Nanobody mutations against a YCII-related domain-containing protein

The target is a YCII-related domain-containing protein from the Terrabacteria group: MNQWLYRFTPGPRPELARGEGWTEADELVAAAHGEYLREAAEDGTVIMAGRSQDGVGPAMVVFAAADEADARAFMEGDPFVSSGLFGAELHPYRVAFWSNPAE

The starting nanobody, numbered sequentially along its chain: QVQLVESGGGLVQAGGSLRLSCTASGRTSDIILWAWFRQAPGKEREFLATVFVKGGSTYYMDSVKGRFTISRDKGKNTVYLQMDSLKPEDTAVYYCTAATSVGSSDFYWGQGTQVTVSS

Predicted structure:
């Protein structure tokens, strides 16, 4: 199974990335996005998902897919992307190191 | 603008089923998602389920997951909520909503349809 990364890029309302201007409908998209990634992390598809906390750094998802077509389908299925609130860029990726805390 | 009209509400016994419908008119080509909410007497409005036009993915709150199914009919600008295994606590006014890509505003709302589940 190959590894991939997508990072979110600004959508048509760039103020959303700063936490400004969110409507109730936008919040619903965010809730659906959270569940999409939570379920994918639980089944092992998503390796990590996170966002910078400084308002300028990246938000990104590292995940497994068999090929680029499957990876793109997963990225485009993310409600943030499918709704058009944000864009995204897909890259082949390699998790070189992983810290595993003791049981 | 988008206008939404719900139908299919009524009285049903616990364990029963109902299917709600919602039909949109107006500028429906800009709809990016449909959702169902409900409001029980004395309670705040509660989100239930959504379906995204692009890709057709769905999302459900835990309280209805497995019992309710949202679906849409692309050719008729209609969304449905199939409600199975109904419980008295499902008694509420059910609202159809939609959001559009234009203006990125909040939801358009239907007038609501009453669902009453008797014990």
């Amino acid at each position: 199974m190959n590894q991939w990364l997508y990072r979110f890029t600004p959508g048509p309302r760039p103020e959303l990335a700063r936490g400004e201007g969110w409507t109730e409908a936008d919040e619903l998209v965010a809730a659906a996005h959270g569940e999409y990634l939570r379920e994918a992390a639980e089944d092992g598809t998503v390796i990590m998902a996170g966002r910078s906390q400084d308002g300028v750094g990246p938000a990104m998802v590292v995940f497994a897919a068999a090929d680029e077509a499957d990876a793109r389908a997963f990225m485009e299925g993310d409600p943030f992307v499918s709704s058009g609130l944000f864009g995204a860029e897909l890259h082949p990726y390699r998790v070189a190191f992983w810290s595993n805390p003791a049981e | 603008q988008v206008q939404l009209v719900e139908s299919g509400g009524g009285l049903v016994q616990a364990g029963g089923s109902l299917r709600l419908s919602c039909t949109a008119s107006g500028r429906t080509s800009d709809i990016i998602l449909w959702a169902w909410f409900r409001q029980a007497p004395g309670k705040e409005r509660e989100f239930l389920a959504t379906v995204f036009v692009k890709g057709g993915s769905t999302y459900y709150m835990d309280s209805v997951k497995g019992r309710f199914t949202i679906s849409r009919d692309k050719g008729k600008n209609t969304v449905y909520l199939q409600m199975d295994s109904l419980k008295p606590e499902d008694t509420a006014v059910y609202y159809c909503t939609a959001a559009t890509s234009v203006g990125s505003s909040d939801f358009y709302w239907g007038q609501g349809t009453q669902v009453t589940v008797s014990s």

Nothing here is measured in a lab; every structure and outcome is a computed prediction.

1. Q: Is the binder expected to keep, gain or lose binding with T50->S and F107->L? A: It is likely to lose binding. In the starting parent, T50 in CDR2 and F107 in CDR3 both lie against target L28, and F107 also covers target E24 and A25. The variant cannot be placed reliably. Both side chains shrink, perhaps leaving L28 less buried, but their effects cannot be separated.

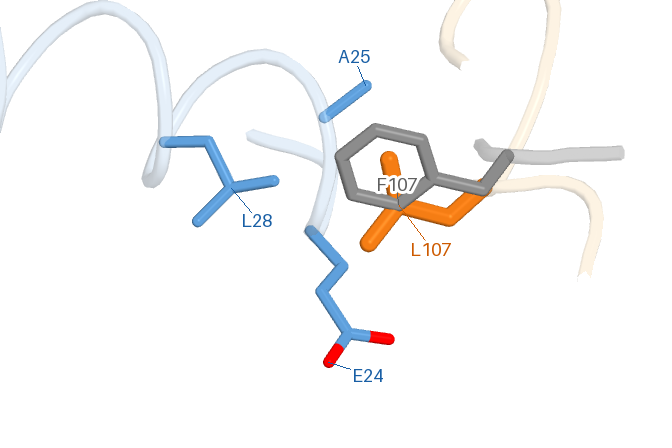
F107->L beside target E24, A25 and L28, with the old side chain gray, the new one orange and target residues blue. Throughout, dashed lines are the polar contacts of just the one model drawn; the text goes by what most predictions agree on, which may be fewer bonds.

2. Q: Would G103->R likely compromise the binder's hold on the target? A: Yes, the predicted hold weakens. G103 in CDR3 has no steady target contact, and the variant has no dependable pose, so contacts do not explain the loss. The loop may need glycine's flexibility.

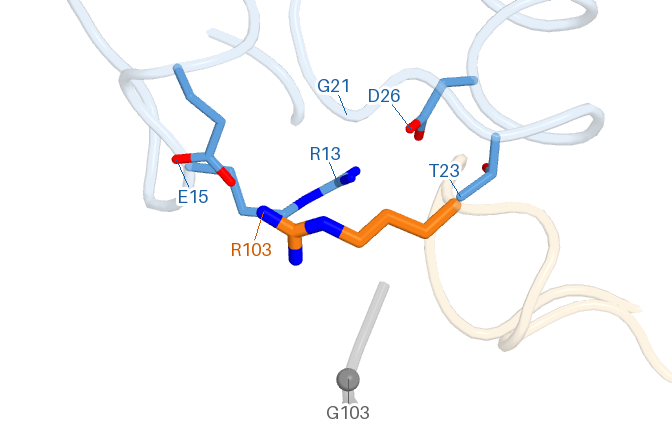
G103->R overlaid on the parent's pose, near target R13, E15, T23 and D26.

3. Q: Good or bad for predicted binding: S57->R? A: Bad. S57 in CDR2 only grazes target G77, and with arginine the binder's placement becomes uncertain. A long, charged side chain may be hard to accommodate there.

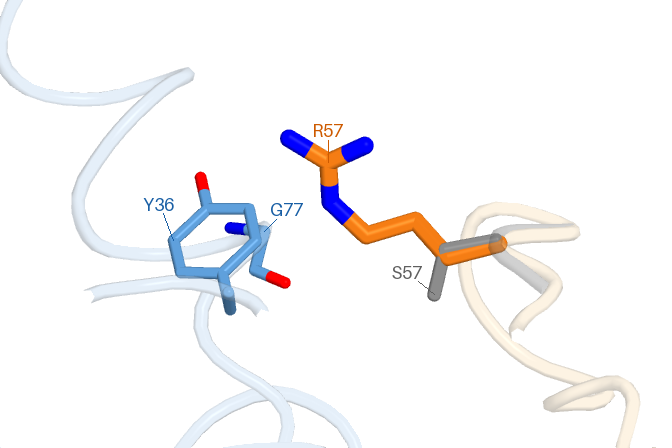
S57->R overlaid on the parent's pose, near target Y36 and G77.

4. Q: Does the variant with Y59->I and S104->D lose predicted affinity? A: Yes, a great deal. Y59 in CDR2 rests on helical target residues A31, A32 and E35, while S104 in CDR3 brushes target R13 and T23. No reliable pose emerges. Losing the broad ring could be costly, though the added charge may also matter.

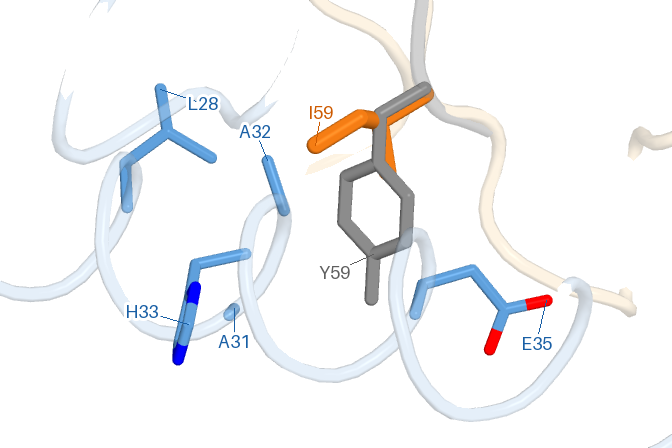
Y59->I overlaid on the parent's pose, near target A31, A32 and E35.

5. Q: What is D106->Y expected to do to binding? A: It is likely to weaken it greatly. D106 in CDR3 hydrogen-bonds to the backbone of target E24 and A25, despite lying near E24's like charge. The variant has no trustworthy pose. Tyrosine removes the repulsion but probably cannot reproduce the short carboxylate's bonds.

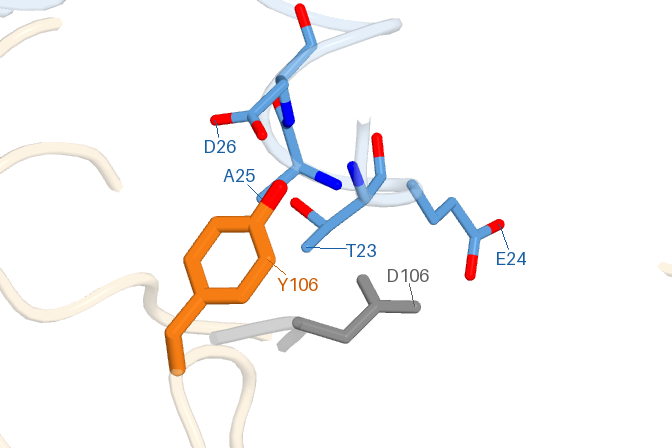
D106->Y overlaid on the parent's pose, near target T23, E24, A25 and D26.

6. Q: Would A35->T likely loosen the binder's grip? A: Unlikely; it probably stays about the same. At this CDR1 position, threonine turns a glancing touch on target L28 into real packing. Binder V102 also gains target S83 and L85, and binder D106 no longer sits near target E24's charge. These shifts bring no clear benefit, so the parent stays.

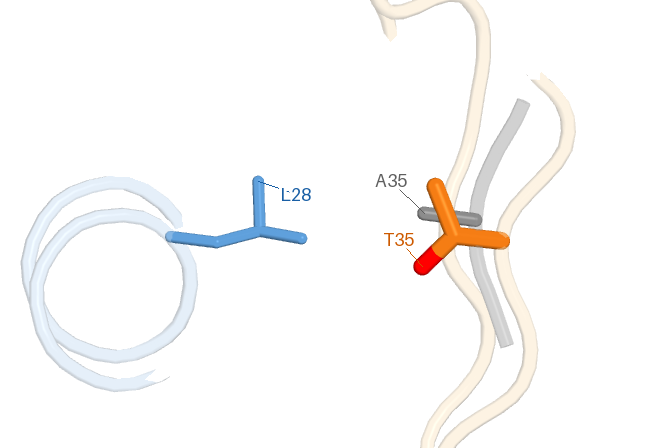
A35->T beside target L28.

7. Q: Good or bad for modelled binding: F52->I? A: Very good, and this becomes the parent. F52 in CDR2 contacts target V29, A32 and P79; isoleucine keeps V29 and A32. Elsewhere, binder L33 gains target A25 and L28, and framework R45 forms a salt bridge with target E24. Binder K65 loses its bridge to target E39, and the like-charge pairing of binder D106 with target E24 disappears. The smaller hydrophobic side chain seems to let the binder settle better against the helix.

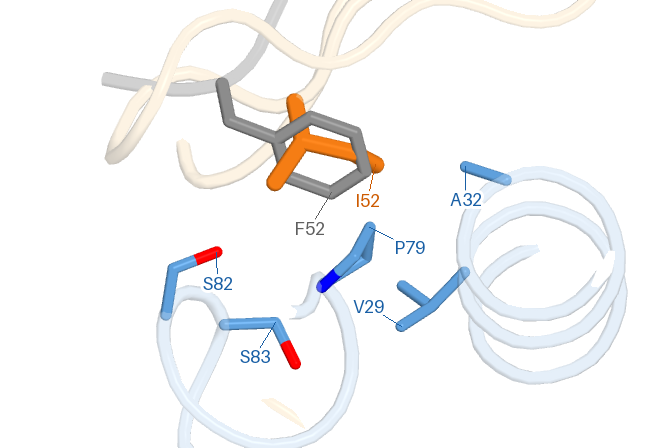
F52->I among target V29, A32, P79, S82 and S83.

8. Q: Does the S57->W variant lose predicted affinity? A: Yes, heavily. In the new parent, S57 sits against target P79. Tryptophan keeps that contact and reaches target Y36 and E39, but binder Y59 loses target A32. The large ring may crowd the site despite touching more of it.

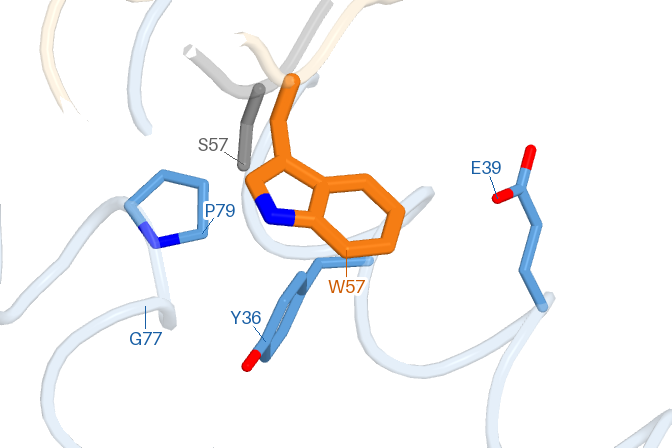
S57->W near target Y36, E39, G77 and P79.

9. Q: Should S101->D be expected to keep, raise or lower binding? A: It is likely to keep it about level. Neither residue at this CDR3 position contacts the target steadily, so the new charge presumably has little to act on. The parent is retained.

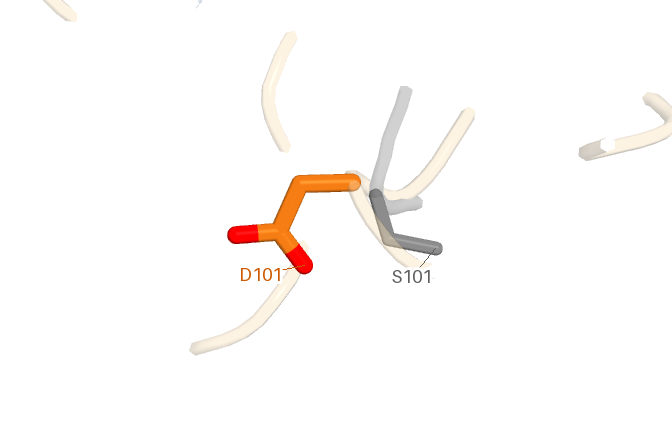
S101->D, with no target residue close enough to draw.

10. Q: Would T58->I with V102->S likely compromise the hold? A: Unlikely; the predicted hold hardly changes. T58 in CDR2 skims target A32 and E35, and isoleucine skims only E35. In CDR3, serine gives up V102's contacts with target G84 and L85, which therefore look dispensable. Neither mutation is kept.

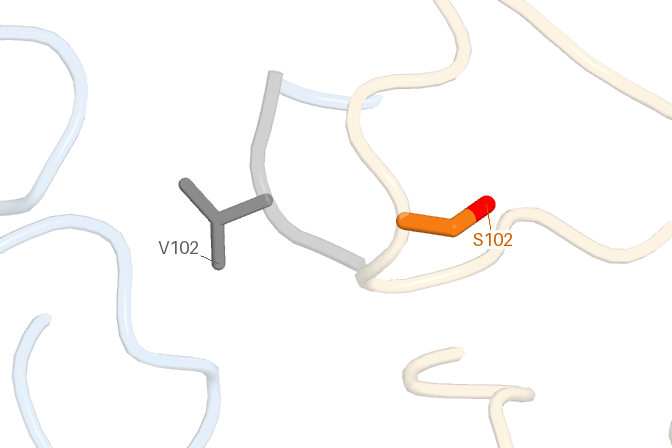
V102->S with the parent overlaid on the new pose and no target residue close enough to draw.

11. Q: Good or bad for computed binding: F107->W? A: Bad. Tryptophan meets the same target residues as phenylalanine, E24, A25 and L28, so the contacts do not account for the decline. The larger ring may simply fit less well.

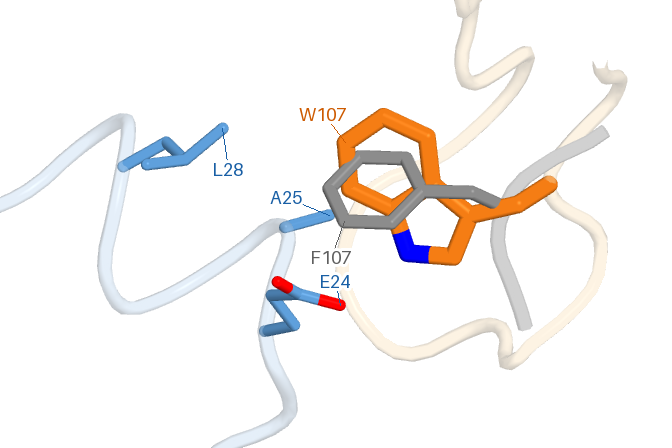
F107->W beside target E24, A25 and L28.

12. Q: Do Y59->N and F107->N together cost predicted affinity? A: Yes, the loss is large. N59 retains target A31 but loses A32, and N107 trades packing against target E24, A25 and L28 for a hydrogen bond to E24. Binder R45 also loses its bridge to E24, and binder T50 leaves L28. Small polar groups seem poor substitutes for rings on this largely nonpolar face, though neither mutation is isolated.

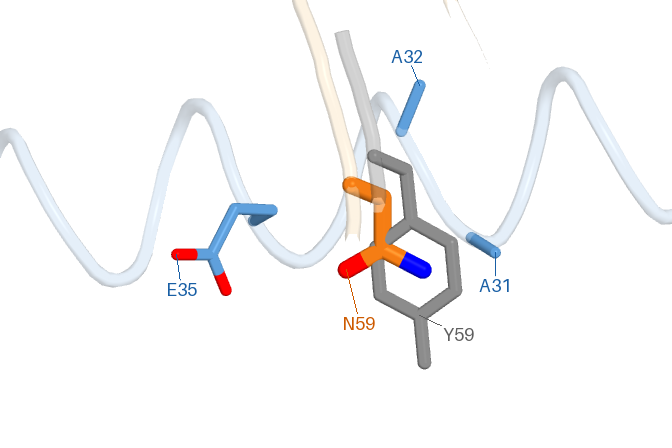
Y59->N near target A31, A32 and E35.

13. Q: Is L33->M expected to keep, gain or lose binding? A: It is likely to keep it, and the parent stands. In CDR1, methionine preserves leucine's contacts with target A25 and L28 and adds V29. Binder I52 gains target S83, while binder T50 loses target L28 and binder V102 loses target L85. The gains and losses may cancel.

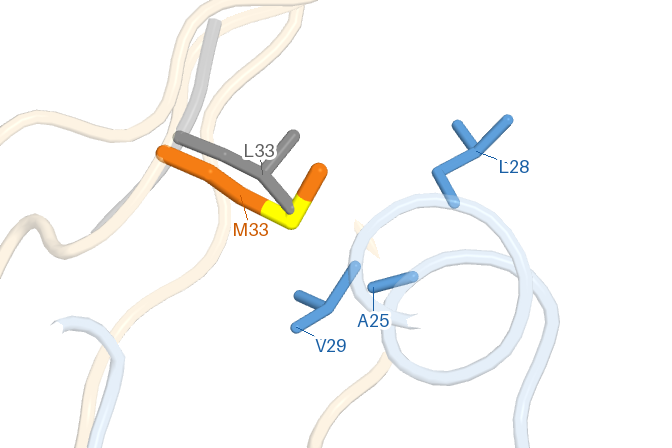
L33->M beside target A25, L28 and V29.

14. Q: Would F107->R likely undermine the binder's hold? A: Yes, severely in the model. The parent's ring covers target E24, A25 and L28, whereas the variant finds no convincing pose. Arginine could in principle pair with E24, but probably suits the nonpolar A25 and L28 poorly.

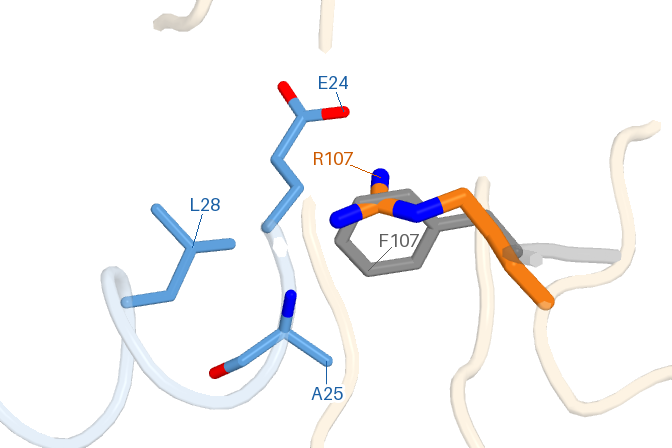
F107->R overlaid on the parent's pose, near target E24, A25 and L28.

15. Q: Good or bad for predicted binding: A99->K with D106->E? A: Very bad. In CDR3, A99 just reaches target A25; lysine presses against it, and binder L33 loses that contact. D106 has no steady target contact in this parent, nor does E106. A charged side chain intruding on nonpolar packing is a plausible cause, but the two mutations share the result.

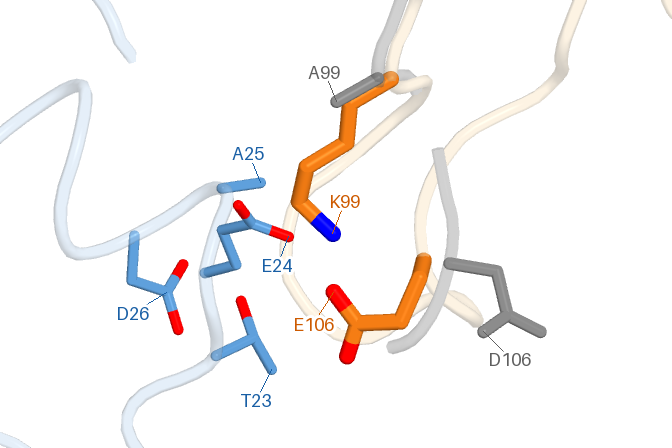
A99->K and D106->E near target T23, E24, A25 and D26.

16. Q: Does the variant with S57->V and V102->E lose predicted affinity? A: No, it gains affinity and becomes the parent. Valine extends position 57's contacts from target P79 to A32 and Y36 as well, and binder I52 regains P79. E102 drops the contacts with target G84 and L85. A compact hydrophobic group plausibly suits the patch around P79, although neither mutation is tested alone.

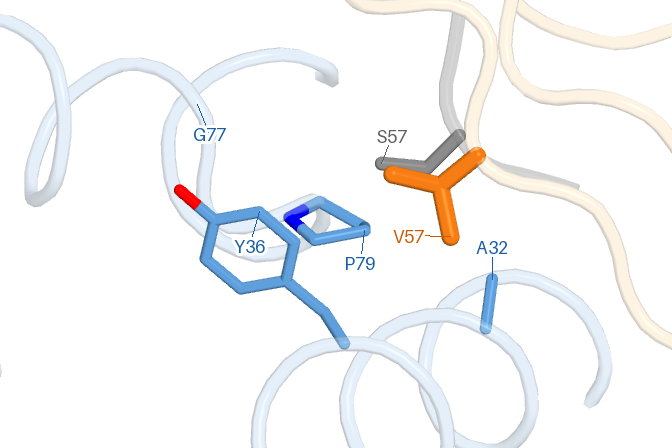
S57->V among target A32, Y36, G77 and P79.

17. Q: What is the expected effect on binding of T50->G with T58->I? A: A large loss is likely. T50 lies against target L28, T58 has only a faint contact with target E35, and the variant cannot be positioned with confidence. Since T58->I is tolerated in design 10, suspicion falls on removing T50's side chain, without proof.

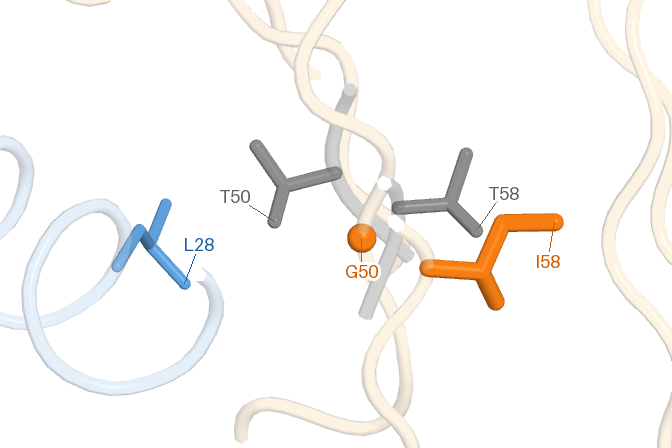
T50->G and T58->I, with target L28 drawn.

18. Q: Would V57->I likely compromise the hold? A: Yes, it probably weakens. Isoleucine keeps valine's contacts with target Y36 and P79 but loses A32, and binder L33 loses target L28. Even one extra carbon may be too much here, in keeping with the results for arginine and tryptophan.

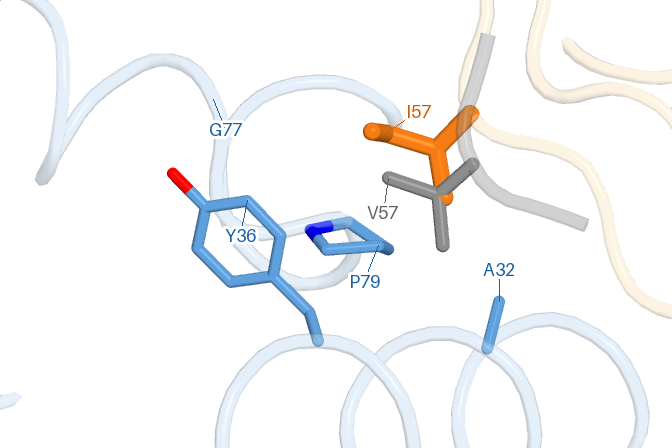
V57->I among target A32, Y36, G77 and P79.

The best overall is design 16, which carries F52->I, S57->V and V102->E and is predicted to bind far better than the start, with a confidently modelled interface: QVQLVESGGGLVQAGGSLRLSCTASGRTSDIILWAWFRQAPGKEREFLATVIVKGGVTYYMDSVKGRFTISRDKGKNTVYLQMDSLKPEDTAVYYCTAATSEGSSDFYWGQGTQVTVSS

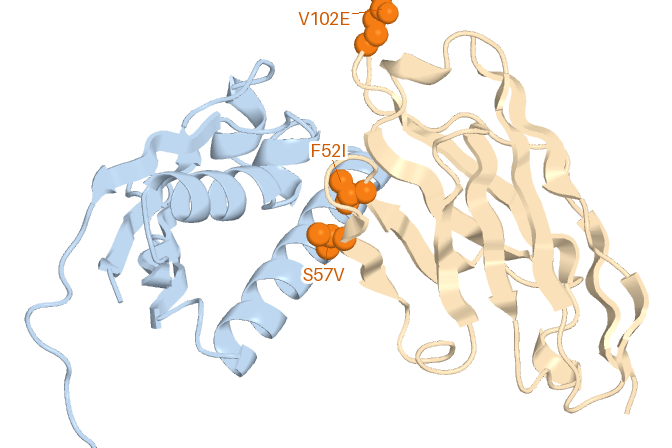
The final complex, with the target pale blue, the binder pale orange and side chains that differ from the start as orange spheres.

The predictions favor close, well-sized hydrophobic cover of the target's helical face from E24 to Y36, together with P79. Binder L33, F47, T50 and F107 surround target L28. Phenylalanine is preferred at binder position 107, threonine is worth keeping at 50, and leucine or methionine serves at 33. Around target V29, A32, Y36 and P79, compact branched side chains do best: isoleucine at binder position 52 and valine at 57. Binder Y59 covers target A31, and both paired designs that replace it fare badly.

Polar contacts complete the modelled interface. Binder R45 and K65 form salt bridges with target E24 and E35, the backbone of binder K54 hydrogen-bonds to target S82, and binder S105 hydrogen-bonds to target R13. Binder positions 58, 101 and 102 appear tolerant.

The predictions argue against side chains larger than valine at binder position 57, arginine or tryptophan at 107, and, in the starting design, G103->R and D106->Y. Paired mutations also cast doubt on shrinking T50 or placing lysine at 99. Touching more target residues does not by itself make a better design.